Scientist: How does a binder cover exposed hydrophobic side chains while accommodating the polar and charged groups beside them? That is the problem on this target, an ArsR family transcriptional regulator from Verrucomicrobiota.

The target sequence is: MTTAKIDLFTDKQVELSRFARSLSHPARIAIVGLLQESEKMSCSEIVEALPLAQATVSQHLKALRESGLVSGESCGTQVCYSLVPDQIRDFCSEFRKMLGQ

The starting minibinder, of 90 residues, is: DEEEEEELDERIWRIMLRFLIRFAEEIRTAEDEEEAEEIAATILGLLLKALSDIPDLSPEEVLAFAVFFRSMINNISQNVRRNLRRRRRR

Computed backbone of the complex, before any changes:
């Protein structure tokens, strides 16, 4: 952008806001915290580690997967979940670049 | 330079996540809105100090991440506060 009066409500700001909102849920933060410490966890392992019902964990894992923060892959007969570090770093990088112009 | 920027972004993320986790755990113990606000202010102050210690992060970037973090904890606090009984007001 070349104008001095850039509207700060750009598409990029909307995307950053959505990212913040996807993490702004206590259950999702608890799940992300477990996955930060453990490389991979199945849904049942996450359920055992948290005071949350399995249906609730499944709903939040689906939302985290849809936001790109968490991925699922086969590990034996189950699906194991892990954080997507590249997505997280890309978000931080885009945020700094937008503001550090 | 790309490798250094990726390490910086990963460090920022780990710091923010650490304090988000701590906030989410502590806010569950808040009995009223005043206590919730004290927890939020304390955690935000700790985040600001941790980010300011990163030499490659400008003051503008520190402020931007702090504002972003504040938005996230405000949303968390609002969700928790809807379940708090307001009988014990300040």
């Amino acid at each position: 952008m070349t104008t001095a009066k850039i509207d700060l409500f750009t598409d990029k700001q909307v995307e950053l806001s959505r990212f913040a909102r996807s993490l702004s849920h206590p259950a999702r933060i608890a799940i992300v915290g477990l996955l930060q410490e453990s490389e991979k966890m199945s849904c049942s392992e996450i359920v055992e580690a948290l005071p949350l019902a399995q249906a609730t964990v499944s709903q939040h894992l689906k939302a985290l997967r849809e936001s790109g923060l968490v991925s699922g892959e086969s590990c034996g007969t189950q699906v194991c979940y892990s954080l997507v570090p590249d997505q997280i770093r890309d978000f931080c990088s885009e945020f700094r670049k937008m503001l550090g112009q | 330079d790309e490798e250094e920027e990726e390490e910086l972004d990963e460090r920022i993320w780990r710091i923010m996540l650490r304090f988000l986790i701590r906030f989410a755990e502590e806010i569950r113990t808040a009995e009223d809105e005043e206590e919730a606000e004290e927890i939020a202010a304390t955690i935000l102050g700790l985040l600001l100090k941790a980010l300011s210690d990163i030499p490659d992060l400008s003051p503008e970037e520190v402020l931007a991440f702090a504002v972003f973090f504040r938005s996230m904890i405000n949303n968390i606090s609002q969700n928790v506060r809807r379940n708090l009984r307001r009988r014990r007001r300040r």

Colleague: Every structure and outcome here is a computational prediction, judged at the interface, and none is measured.

Scientist: How does p.Met72Arg, in the binder's third helix, affect recognition?

Colleague: Predicted recognition suffers. Neither version has a reliable placement on the target, so contacts cannot explain why. We keep the starting design.

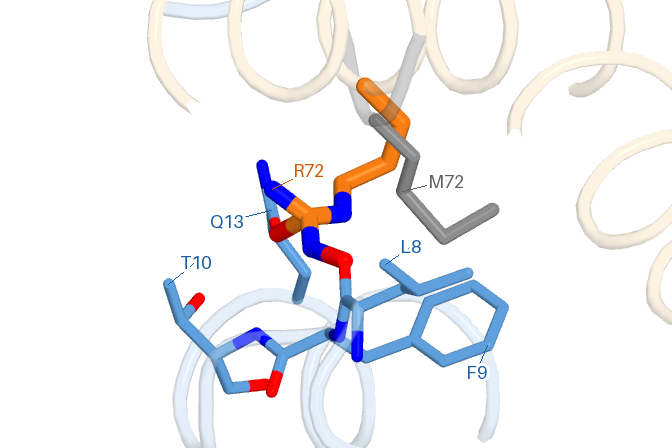
The p.Met72Arg edit, with the old binder laid onto the new pose, the old side chain gray, the new one orange, and target Leu8, Phe9, Thr10 and Gln13 blue. Dashes in these pictures mark polar contacts in a single prediction; the description keeps to bonds found in a majority of the models.

Scientist: Characterise the outcome of p.Glu6Arg, in the first helix.

Colleague: Essentially unchanged binding is predicted. With either charge, the binder's position remains uncertain, and the edit is dropped.

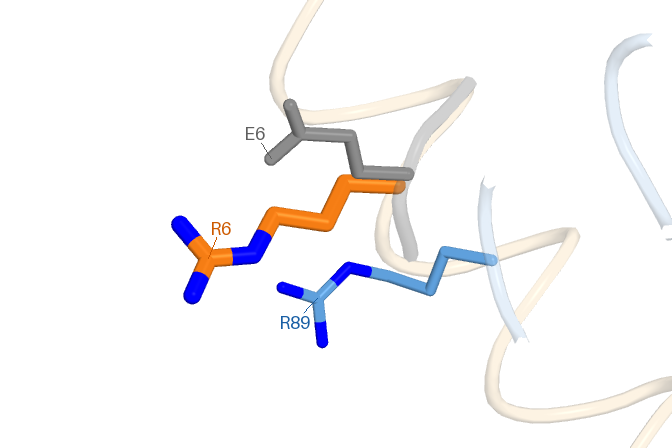
The p.Glu6Arg edit with target Arg89.

Scientist: Should p.Asp9Tyr, in the same helix, keep, gain or lose binding?

Colleague: It is expected to lose binding. An aromatic ring replaces a small acid, but neither model is dependable enough to suggest a cause. Asp9 stays.

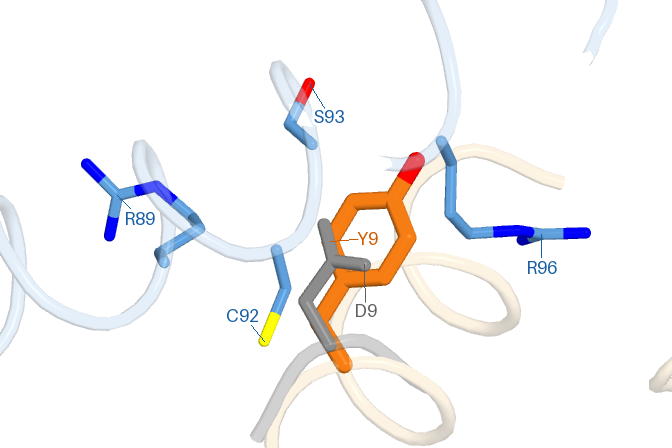
The p.Asp9Tyr edit with target Arg89, Cys92, Ser93 and Arg96.

Scientist: If we make p.Asn79His, in the third helix, do we lose affinity?

Colleague: No, predicted affinity rises. The binder now has a credible placement, with His79 against target His25 and Pro26. The ring may offer that loop and helix edge a broader packing surface than an amide does. This becomes the best design so far.

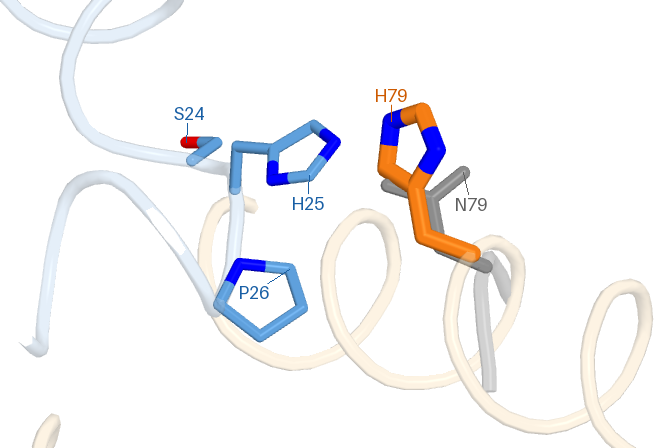
The p.Asn79His edit with target Ser24, His25 and Pro26.

Scientist: Building on that, what does p.Leu8Tyr do to recognition?

Colleague: Modelled recognition suffers. Leu8, in the binder's first helix, rests against target Arg96, whereas with tyrosine the whole placement becomes uncertain. The ring may be too bulky, and leucine stays.

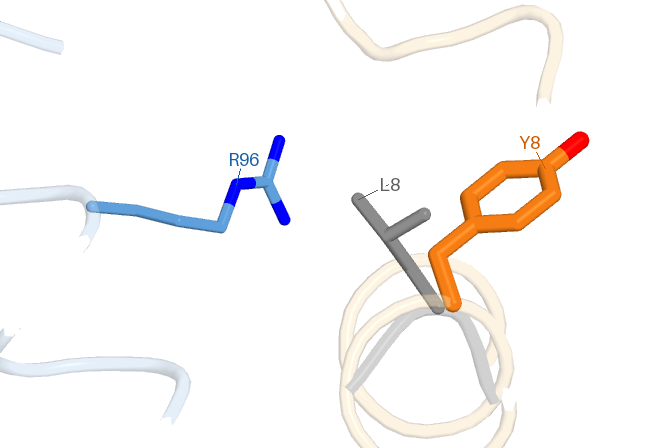
The p.Leu8Tyr edit with target Arg96.

Scientist: How would you characterise p.Leu20Phe, further along that helix?

Colleague: Impaired binding is predicted. Binder Leu20 meets target Ile29, and phenylalanine leaves no convincing arrangement. Both are hydrophobic, so shape probably matters. We keep leucine.

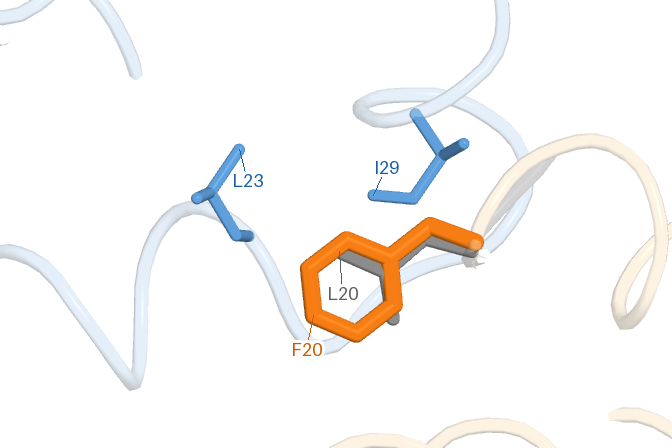
The p.Leu20Phe edit with target Leu23 and Ile29.

Scientist: Does a candidate combining p.Glu60Arg and p.Ile76Val, both in the third helix, keep, gain or lose binding?

Colleague: It is expected to gain binding. Binder Glu60 has no consistent partner, while Arg60 just grazes target Leu99. The smaller Val76 retains isoleucine's contacts with target Ser24 and Pro26 but gives up Ile29, and binder Leu8 leaves target Arg96. These contacts don't explain the gain, and neither edit can take sole credit. Both enter the best design so far.

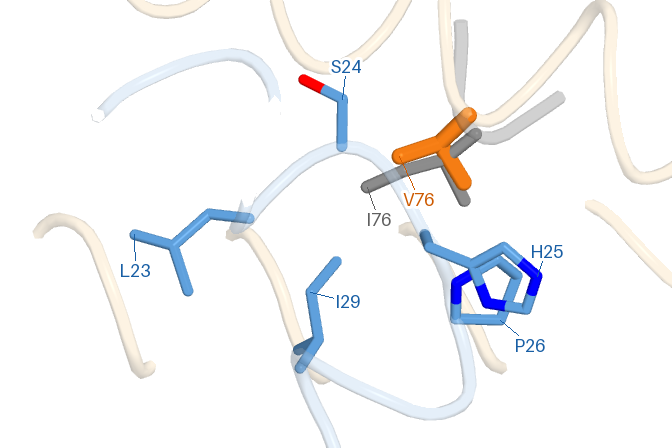
The p.Ile76Val edit with target Ser24, Pro26 and Ile29.

Scientist: Help me understand how p.Trp13Tyr, in the first helix, affects recognition.

Colleague: Predicted recognition suffers greatly. Binder Trp13 nestles against target Leu23, Val32 and Ile88 and hydrogen-bonds to Gln36. With tyrosine, no reliable placement remains. Its single ring presumably cannot reproduce the indole's combination of broad surface and well-positioned donor. Tryptophan stays.

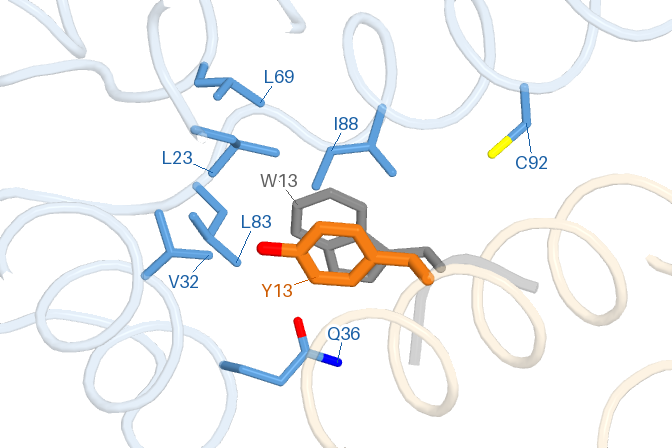
The p.Trp13Tyr edit with target Leu23, Val32, Gln36 and Ile88.

Scientist: Characterise p.Phe68Leu, in the third helix.

Colleague: Greatly improved binding is predicted. Binder Phe68 touches target Ala20, Phe91 and Phe95. Leucine keeps the aromatic partners and releases Ala20, while binder Met72 gains contact with target Leu23. A smaller side chain may let the helix settle more comfortably. This is now the best design so far.

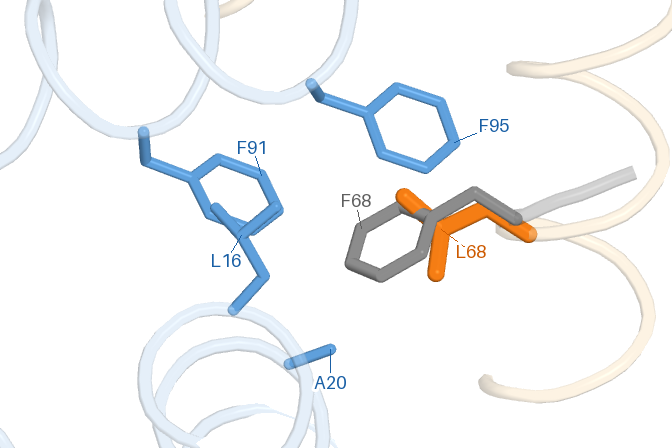
The p.Phe68Leu edit with target Ala20, Phe91 and Phe95.

Scientist: Would p.Leu17Ile with p.Phe19Val, both in the first helix, keep, gain or lose binding?

Colleague: A large loss is expected. Binder residue 17 still touches target Val32 and Gln36, and binder residue 19 has no stable partner in either form. Elsewhere, binder Trp13 trades target Val32 for Leu69 and Cys92, and binder Phe65 also reaches Cys92. Binder Leu20 and Ala24 lose target Leu23 and Ile29, respectively. That suggests a shifted helix, and neither edit is kept.

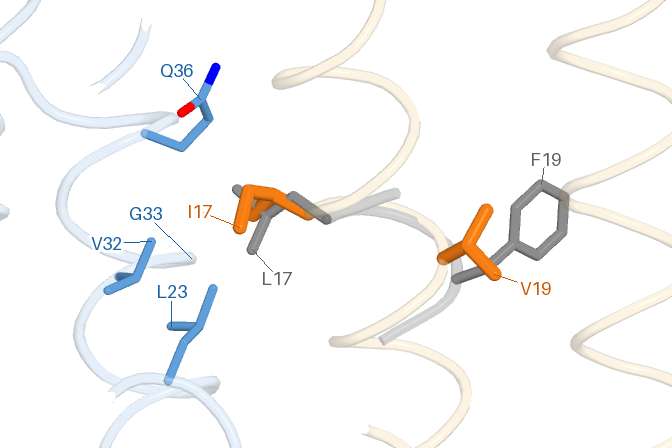
The p.Leu17Ile and p.Phe19Val edits with target Leu23, Val32, Gly33 and Gln36.

Scientist: If we make p.Trp13Phe, do we lose affinity?

Colleague: Yes, predicted affinity falls. Phenylalanine keeps target Leu23 and Ile88 but loses Val32 and the hydrogen bond to Gln36, for which it has no donor. A new salt bridge from binder Glu10 to target Arg89 apparently cannot compensate. We retain tryptophan.

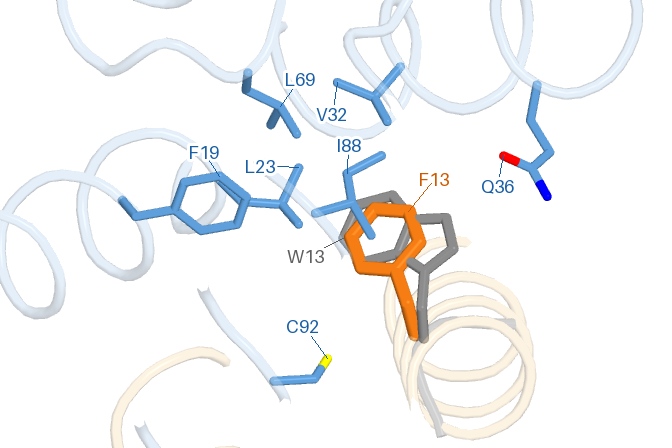
The p.Trp13Phe edit with target Leu23, Val32, Gln36 and Ile88.

Scientist: What happens to recognition with p.Asp9Asn?

Colleague: It looks essentially the same in the prediction. Either side chain lies against target Cys92 and Ser93, and the salt bridge to Arg96 becomes a hydrogen bond. A neutral polar partner seems adequate here, but the edit isn't adopted.

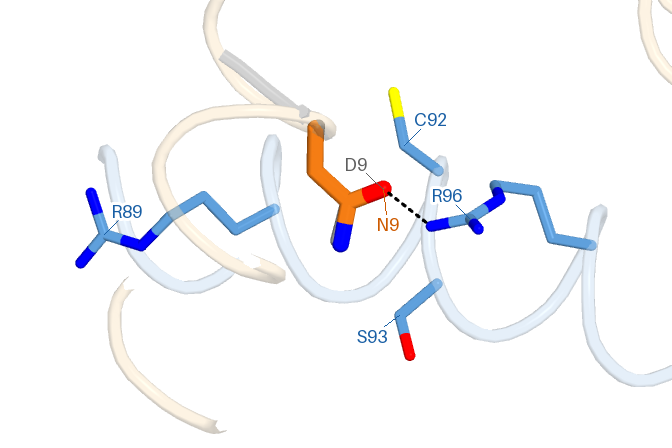
The p.Asp9Asn edit with target Cys92, Ser93 and Arg96.

Scientist: Characterise p.Leu17Ile on its own.

Colleague: Severely impaired binding is predicted, so this edit is harmful even without p.Phe19Val. Isoleucine still meets target Val32 and Gln36, but binder Trp13 again exchanges target Val32 for Leu69. Branching closer to the backbone may disturb the tryptophan one helical turn away. Leucine stays.

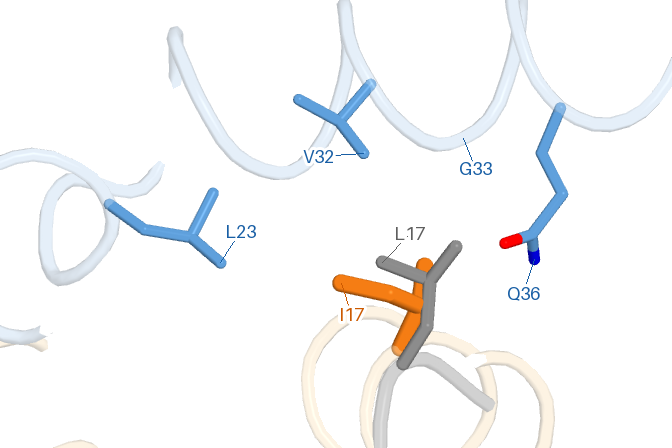
The p.Leu17Ile edit with target Leu23, Val32, Gly33 and Gln36.

Scientist: Is p.Asp9Asn plus the third-helix edit p.Glu61Asp expected to keep, gain or lose binding?

Colleague: It is expected to lose binding. Binder Asn9 again hydrogen-bonds to target Arg96, while binder residue 61 goes from resting against that arginine to forming a salt bridge with it. Since p.Asp9Asn alone is neutral, the shorter acid or the combination seems responsible, though the contacts don't show why. Neither is kept.

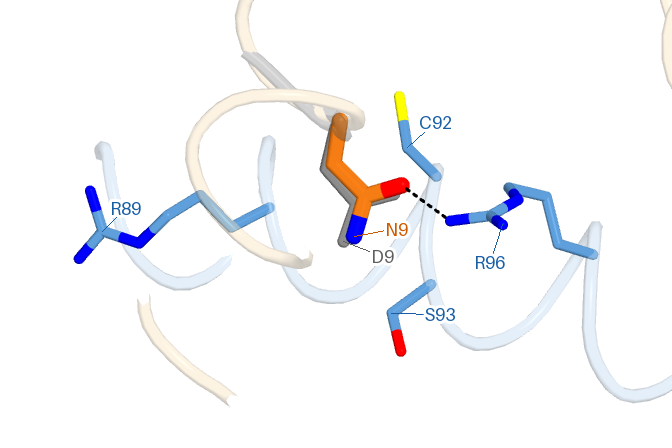
The p.Asp9Asn edit of this pair with target Cys92, Ser93 and Arg96.

Scientist: If we make p.Leu68Phe and p.Val76Ile, restoring the original residues, do we lose affinity?

Colleague: Yes, computed affinity falls sharply. Binder Phe68 regains target Ala20 and keeps Phe95 but loses Phe91, while binder Ile76 adds target His25. In the binder's first helix, Trp13 gains target Phe19, but Leu20 and Ala24 lose target Leu23 and Ile29. Extra bulk on one helix may unseat the other. The smaller residues stay.

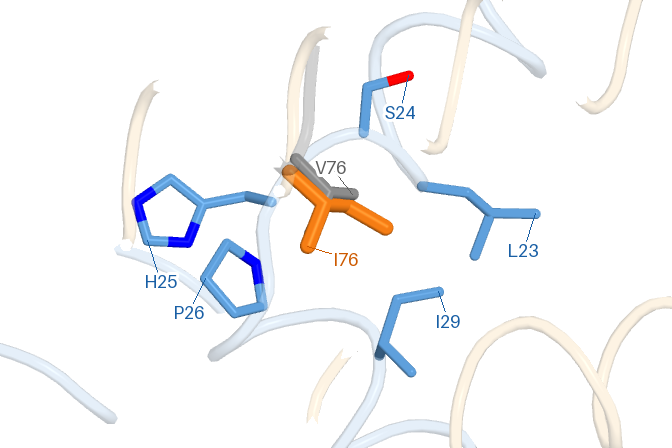
The p.Val76Ile edit with target Ser24, His25 and Pro26.

Scientist: How do p.Glu10Asp and p.Glu61Asp together affect recognition?

Colleague: Modelled recognition is about the same. Glu10, in the binder's first helix, only brushes target Arg89, whereas Asp10 lies against it and forms a salt bridge. Binder residue 61 stays against target Arg96, and binder Trp13 and Phe65 add target Leu69 and Cys92, respectively. The added contacts bring no clear benefit, and the pair is dropped.

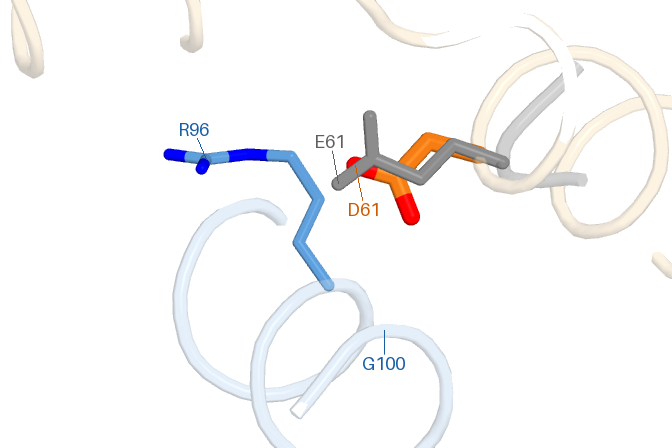
The p.Glu61Asp edit with target Arg96 and Gly100.

Scientist: Characterise the candidate with p.Asp9Asn and p.Leu17Ile.

Colleague: Impaired binding is predicted. Binder Asn9 keeps target Cys92, loses Ser93 and replaces the Arg96 salt bridge with a hydrogen bond. Binder Ile17 adds target Leu23 to Val32 and Gln36. Binder Trp13 gains target Leu69 without losing Val32, which may be why the loss is milder than with p.Leu17Ile alone. Neither edit is kept.

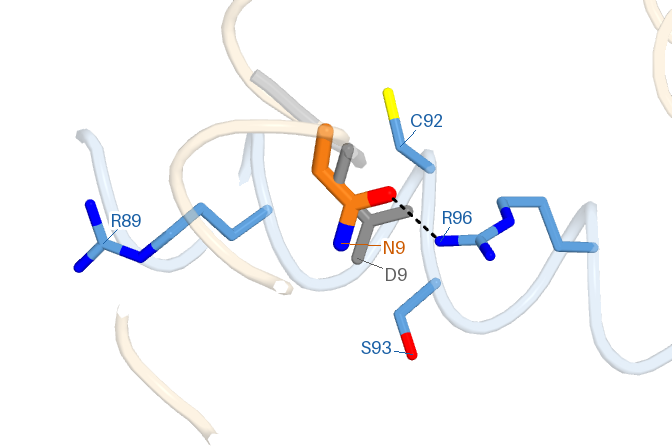
The p.Asp9Asn edit of this candidate with target Cys92, Ser93 and Arg96.

Scientist: Which design is best overall?

Colleague: The one carrying p.Glu60Arg, p.Phe68Leu, p.Ile76Val and p.Asn79His. It is predicted to bind far better than the start, with a confidently modelled interface.

Its sequence is: DEEEEEELDERIWRIMLRFLIRFAEEIRTAEDEEEAEEIAATILGLLLKALSDIPDLSPREVLAFAVLFRSMINNVSQHVRRNLRRRRRR

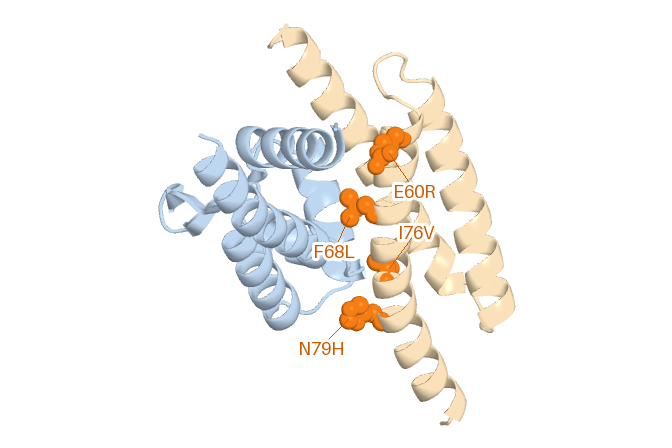
The whole final complex, with the target pale blue, the binder pale orange and side chains that differ from the start as orange spheres.

Scientist: So what does this target want from a binder?

Colleague: The predictions favor closely fitted hydrophobic side chains on the binder's first and third helices. On the first, they favor Trp13 for target Leu23, Val32 and Ile88 and the hydrogen bond to Gln36. Leucines suit binder position 17, against target Val32 and Gln36, position 20, against target Leu23 and Ile29, and position 8, which meets target Arg96 in the final model.

On the third helix, they favor moderate size, with Leu68 against target Phe91 and Phe95, and Met72 against target Ala20 and Leu23. The ring of binder His79 suits target His25 and Pro26. Binder Val76 fits alongside, though its benefit is never isolated. Binder position 9 can meet target Arg96 with either aspartate or asparagine.

The predictions argue against smaller aromatics at binder position 13, isoleucine at 17, arginine at 72, tyrosine at 8 or 9, and phenylalanine at 20 or 68. No candidate with a new salt bridge to the target's arginines comes out ahead, so fit appears to matter more here than extra charge pairing.